A binder for this site on the DUF4878 domain-containing protein from Neisseriaceae has to cover a largely hydrophobic surface, formed by helices and strands, while accommodating the polar side chains scattered through it. The binder here is a nanobody of 118 residues. All structures and outcomes are computed, so every effect on binding is a prediction and not a measurement.

Target sequence: MKKWICLLPLVSLLTACGGEPSNSDIKGALAKTLAAQMNIYSTADQMTGGDTNLSEIAEKIQSNLSVSKAGSCVKADTEGKRFECPISYEIGEYEINGMKVPANTGSTTIVLVRTDSGWAAY

Starting nanobody: QVKLEESGGGLVQAGGSLRLSCAASGSINFNYVFGWFRQAPGKEREFVADINWFFGFTYYADSVKGRFTIYRDNYKNTVYLQMNSLKPEDTAVYYCNARDVATGDNYWGQGTQVTVSS

Here is the predicted structure of the unmutated complex.
Amino acid sequence: MKKWICLLPLVSLLTACGGEPSNSDIKGALAKTLAAQMNIYSTADQMTGGDTNLSEIAEKIQSNLSVSKAGSCVKADTEGKRFECPISYEIGEYEINGMKVPANTGSTTIVLVRTDSGWAAY
Amino acid sequence: QVKLEESGGGLVQAGGSLRLSCAASGSINFNYVFGWFRQAPGKEREFVADINWFFGFTYYADSVKGRFTIYRDNYKNTVYLQMNSLKPEDTAVYYCNARDVATGDNYWGQGTQVTVSS
């Protein structure tokens, strides 16, 4: 008897789940926001001599960030590109320059907007 | 929609310490940056420090690096400025600021006086 081999589309299950952003989409959008905000400080720091460890701080935050939906996102437009998402998050404890930064947890609602380059958080 | 109330200012001798508090009320969201500015008599308001509310990273003016520490308490919706090794040139009215980086809206407290005697 020949074995049956099923090929599943790589992306279809996650994108078919109601069109709202996944936890992975939300984490990716937050990482982009973090990078954008750090670029503002990196530009100013380079102009003043560059003595701040901004890239290391960003890497530590990003690798210690956990985020998940705290409930279903609410569609906020007719086109299905804008969602209000309740989230729970943690930025776990990390160390930078020998100093401990304590863990920070909380919950909030963020706006996720689908763009040509993926999801953006507001 | 965000209201800010500063406290903790006062008179202190050079080399001393103070902790300023800024209690925020209203809807604080993911997009806020909180900070401290100060204004001495006859001078323009100048940046002291800020903290990203959600991510927690901080930035300091060169004049206060190593002496001042900004931090937040999400439970109390409060931002603090620990000021150590105070100098007479730190004398100013200190203002808490909240900035929504998505909308550009700015909110200011009414200020708290810090006086450092020589």

Numbering runs sequentially along each chain and follows no antibody scheme. At the start, the binder's F30 in CDR1 and its F54, F55 and F57 in CDR2 lie against mostly nonpolar target residues. Its N52 hydrogen-bonds to target Q37, and its D50 to target Y41. Each swap is made in the binder and compared with the working design, the best one so far.

Swapping F to Y at position 57 in CDR2 is predicted to destabilize the complex. The phenylalanine lies against target L34, Q37, M38, Y41 and I61. Tyrosine keeps the nonpolar contacts and hydrogen-bonds to Q37, so the contacts alone do not explain the loss. Burying a hydroxyl here may cost more than the bond repays.

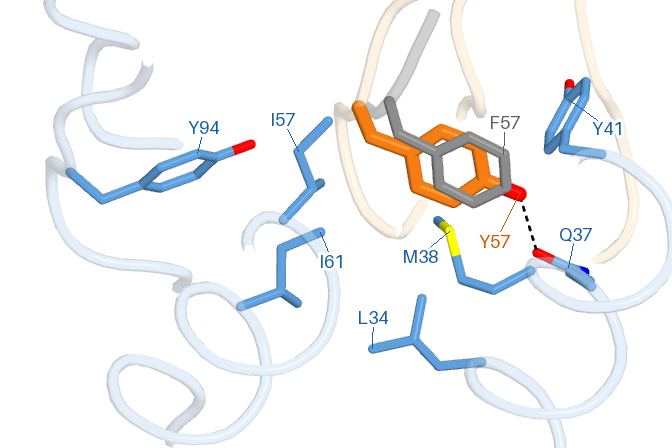
F to Y at position 57 near target L34, Q37, M38, Y41 and I61, with the old side chain gray, the new one orange and target residues blue. In every panel, a dashed line is a polar contact in that particular model; the text goes by what most predictions agree on, which may be fewer bonds.

Two swaps together, N to Q at position 31 in CDR1 and V to S at position 101 in CDR3, are predicted to stabilize the complex. Position 31 trades a contact with target Y122 for one with target T33. Where valine only grazes target Q37, serine hydrogen-bonds to it, a sensible pairing for an amide. Neither swap can be credited alone, and both enter the working design.

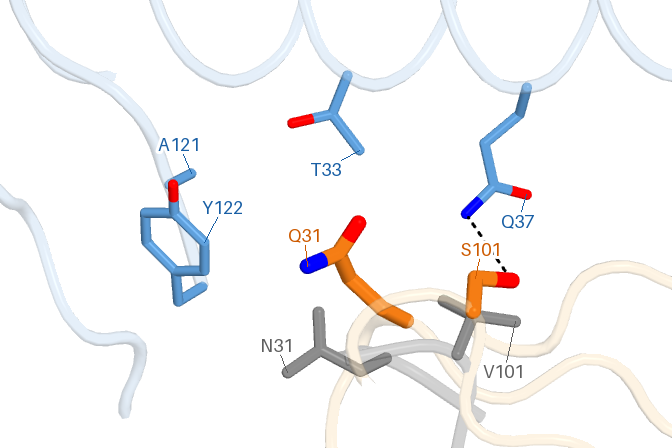
N to Q at position 31 and V to S at position 101, with target T33, Q37, A121 and Y122.

With F to L at position 55 in CDR2, the prediction is a strongly destabilized complex. The phenylalanine sits among target L30, T33, L34 and I61, whereas the leucine design cannot be placed reliably on the target. Its contacts are therefore unknown, but a smaller, nonaromatic side chain may leave this patch underfilled.

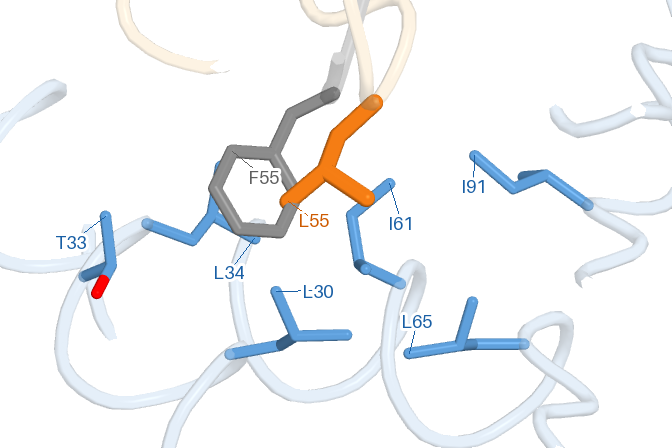
F to L at position 55, with target L30, T33, L34 and I61.

Combining F to Y at position 57 with S to R at position 101 is predicted to destabilize the complex severely. Tyrosine again hydrogen-bonds to target Q37 and now also reaches target I57. Arginine gives up the serine's bond to Q37 and rests against target I40, which offers nothing to its charge. The loss exceeds that of the tyrosine alone, which suggests a cost from arginine, although the backgrounds differ.

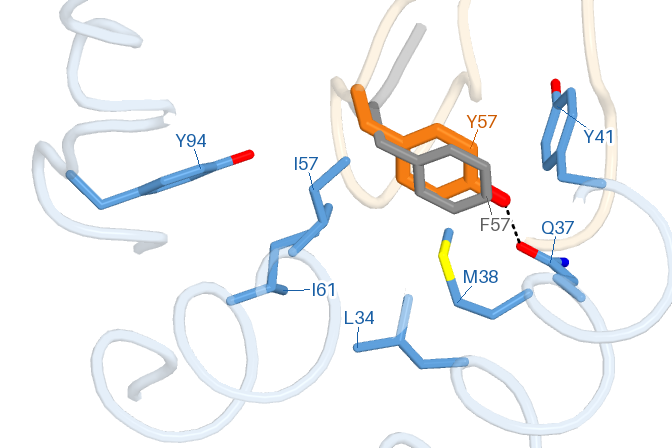
F to Y at position 57, with target L34, Q37, M38, Y41, I57 and I61.

A design carrying F to W at position 57 and S to N at position 101 is also predicted to destabilize the complex. Tryptophan retains target Q37, M38, Y41 and I61 but loses L34, despite its larger ring. Asparagine merely brushes Q37, without the serine's hydrogen bond. Either change could account for the result.

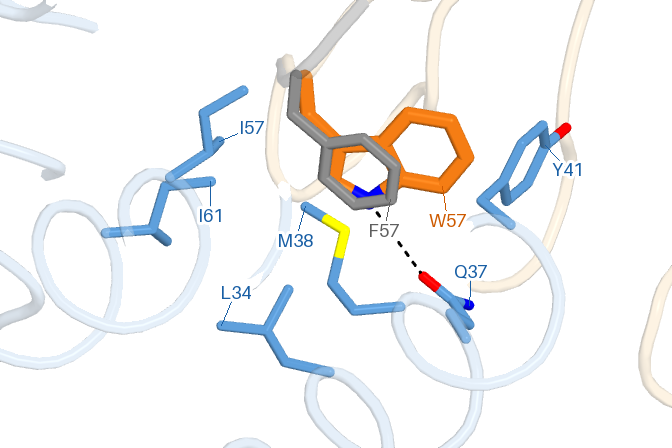
F to W at position 57, with target L34, Q37, M38, Y41 and I61.

The swap of N to S at position 52 in CDR2 is predicted to stabilize the complex. Both residues hydrogen-bond to target Q37, so the difference appears in their surroundings. The backbone of binder Q31 gains a bond to Q37, and binder V33 and F55 come into contact with it, while framework N74 loses its bond to target N104. The shorter serine probably lets the loops close around the glutamine. It joins the working design.

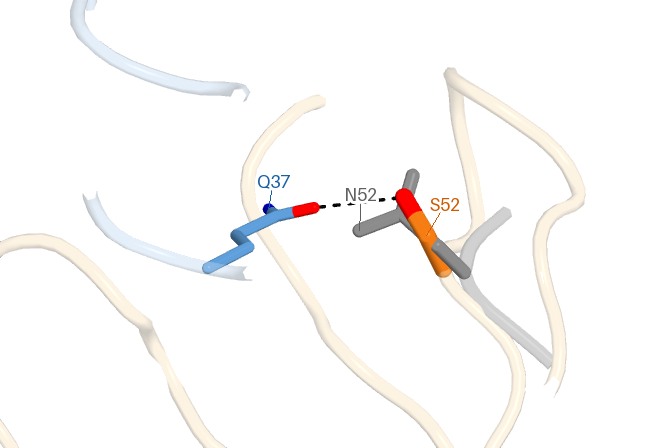
N to S at position 52, with target Q37.

Changing F to L at position 30 in CDR1 is predicted to destabilize the complex. Leucine meets the same target residues as phenylalanine, L30, T33, I110, A121 and Y122, and adds a backbone bond to Q37. Elsewhere, binder D50 loses its bond to target Y41, and binder F57 loses touch with Q37. The smaller side chain may cover its patch less fully and shift the binder.

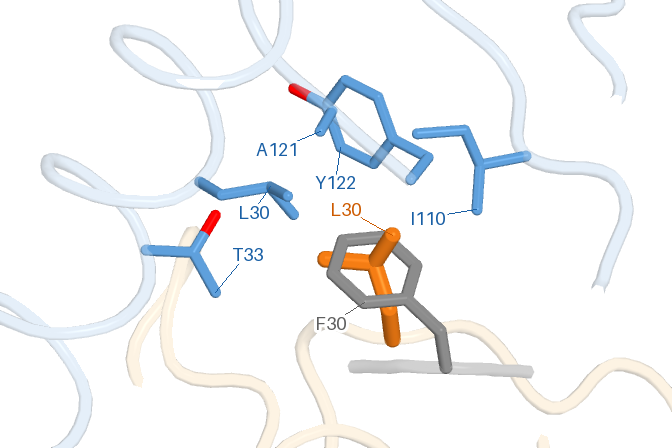
F to L at position 30, with target L30, T33, I110, A121 and Y122.

For S to T at position 52, the predicted destabilization is large. Threonine keeps the hydrogen bond to target Q37 and presses against both Q37 and Y41. However, the contacts that binder Q31, V33 and F55 gained with Q37 when serine arrived all disappear. The added methyl group seems to obstruct that close approach.

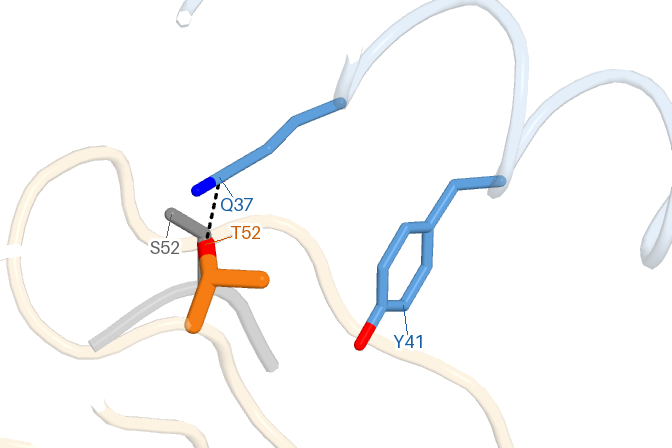
S to T at position 52, with target Q37 and Y41.

Pairing F to W at position 54 in CDR2 with R to D at position 99 in CDR3 is predicted to destabilize the complex greatly. In the working design, F54 nestles against target L30, I87 and Y89, and R99 only skims target I40. The new design yields no dependable binding geometry. An oversized ring and a reversed charge are both possible causes, and they cannot be separated.

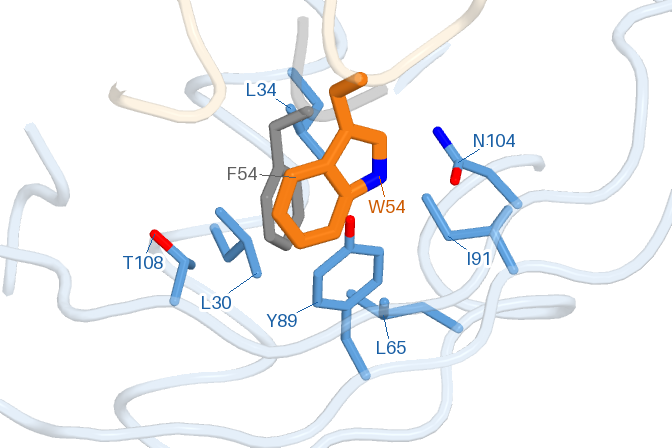
F to W at position 54, with target L30, L34, L65, Y89 and I91.

On its own, F to V at position 54 is predicted to destabilize the complex sharply. Valine retains target Y89 but no longer reaches L30 or I87, and binder Q31 and V33 lose their contacts with target Q37. A short side chain apparently cannot bridge the helix and strands as the phenyl ring does.

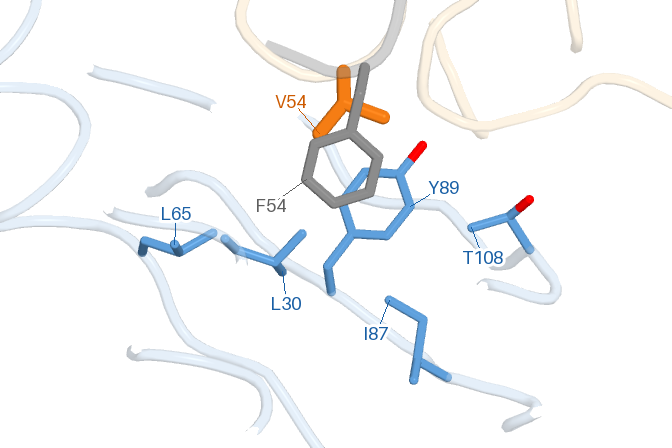
F to V at position 54, with target L30, L65, I87 and Y89.

Two CDR2 swaps, S to Q at position 52 and Y to I at position 59, give a large predicted destabilization. Glutamine still hydrogen-bonds to target Q37, and isoleucine keeps the tyrosine's contacts with target Y41 and L54 while losing target T52. Binder D50 loses its bond to Y41, and binder V33 moves from Q37 to Y41. Crowding at position 52 would fit the threonine result, but the isoleucine may also contribute.

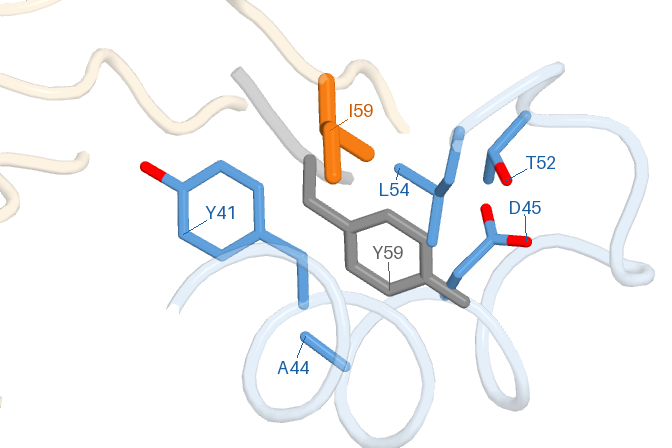
Y to I at position 59, with target Y41, A44, D45, T52 and L54.

Introducing F to W at position 30 along with R to E at position 99 is predicted to destabilize the complex. Tryptophan preserves the phenylalanine's contacts and hydrogen-bonds to the backbone of target Y122. Glutamate lies more fully against target I40 than arginine does, and binder F54 loses target I87. The cost could come from that shift or from placing a carboxylate beside a nonpolar residue.

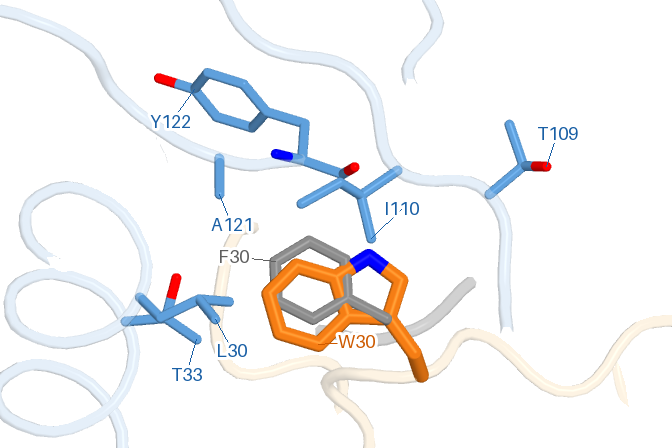
F to W at position 30, with target L30, T33, I110, A121 and Y122.

A single swap of S to Y at position 101 is predicted to destabilize the complex heavily. Serine touches and hydrogen-bonds to target Q37, while tyrosine makes no consistent contact with the target. Binder Q31 and V33 also let go of Q37. The ring probably does not fit where the small hydroxyl sits.

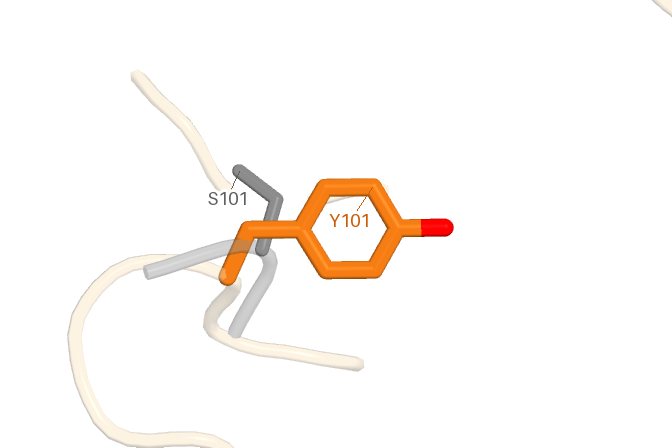
S to Y at position 101, with the old binder laid onto the new pose and no target residue close enough to be drawn.

Replacing V with I at position 33 in CDR1 is predicted to stabilize the complex. Both side chains rest against target Q37, and no other contact changes, so the reason is not evident. The extra carbon may fill a small gap beside the glutamine. Isoleucine is carried into the working design.

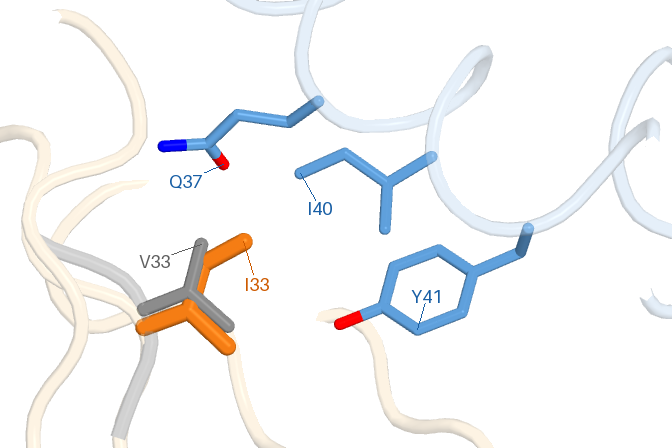
V to I at position 33, with target Q37, I40 and Y41.

On this background, F to V at position 54 is again predicted to destabilize the complex strongly. Valine keeps only target Y89, losing L30 and I87, and binder I33 and S101 no longer lie against target Q37. The repeated result supports a need for reach at position 54.

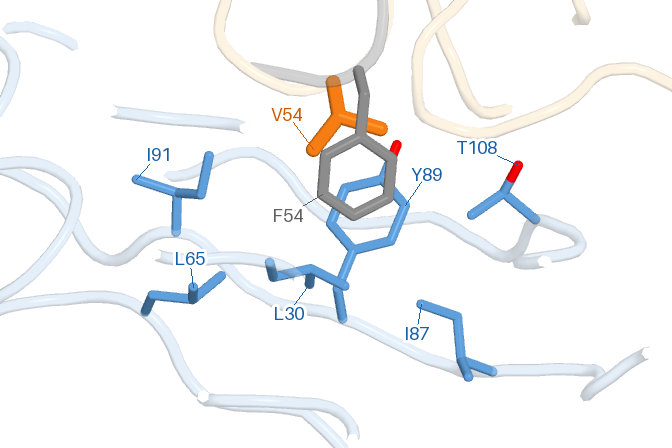
F to V at position 54, with target L30, L65, I87 and Y89.

Reverting I to V at position 33 while swapping F to I at position 54 is predicted to destabilize the complex by a wide margin. Position 33 still touches target Q37. Isoleucine at position 54 gains a backbone bond to target N104 but, like valine, keeps Y89 and loses L30 and I87. Binder A102 also loses target Y122. The reversion gives back an earlier gain, yet the size of the loss suggests that position 54 contributes too.

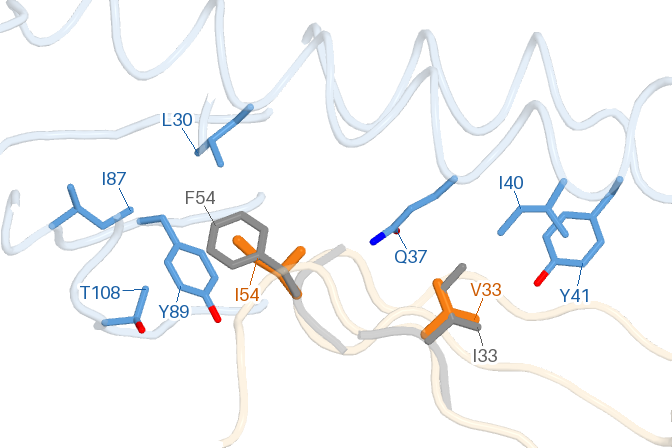
F to I at position 54 and I to V at position 33, with target L30, Q37, I40, Y41, I87 and Y89.

The best design overall carries N to Q at position 31, V to I at position 33, N to S at position 52 and V to S at position 101. It is predicted to form a much more stable complex than the starting nanobody, and its interface is modeled with confidence.

Final nanobody: QVKLEESGGGLVQAGGSLRLSCAASGSINFQYIFGWFRQAPGKEREFVADISWFFGFTYYADSVKGRFTIYRDNYKNTVYLQMNSLKPEDTAVYYCNARDSATGDNYWGQGTQVTVSS

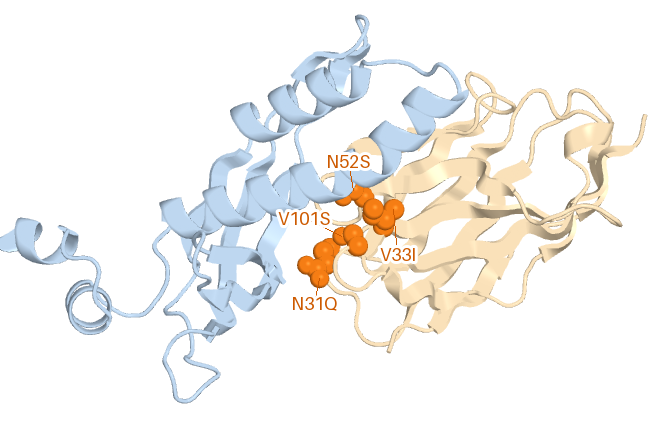
The whole final complex, with the target pale blue, the binder pale orange and the side chains that differ from the start as orange spheres.

For this target, the predictions favor phenylalanine at four binder positions. F30 covers the patch around target I110, A121 and Y122, and F54 spans target L30, I87 and Y89. F55 lies on target L30, T33, L34 and I61, and F57 on target L34, M38, Y41 and I61. Smaller aliphatic residues fare poorly at positions 30, 54 and 55, as does tyrosine at 57. No design containing a tryptophan swap improves, though each also carries a second change.

Among these rings, the predictions favor a close fit around target Q37. Binder S52 and S101 supply small hydrogen-bonding side chains, Q31 adds a backbone bond, and I33 provides nonpolar contact. Beside them, target Y41 hydrogen-bonds to binder D50 and R99 and touches binder Y59, although none of these three is tested alone. The changes to avoid are added bulk at positions 52 and 101, loss of the phenyl rings and, more tentatively, an acidic residue at position 99. An extra hydrogen bond does not by itself improve predicted binding, and the favored designs keep both the aromatic contacts and the snug enclosure of Q37.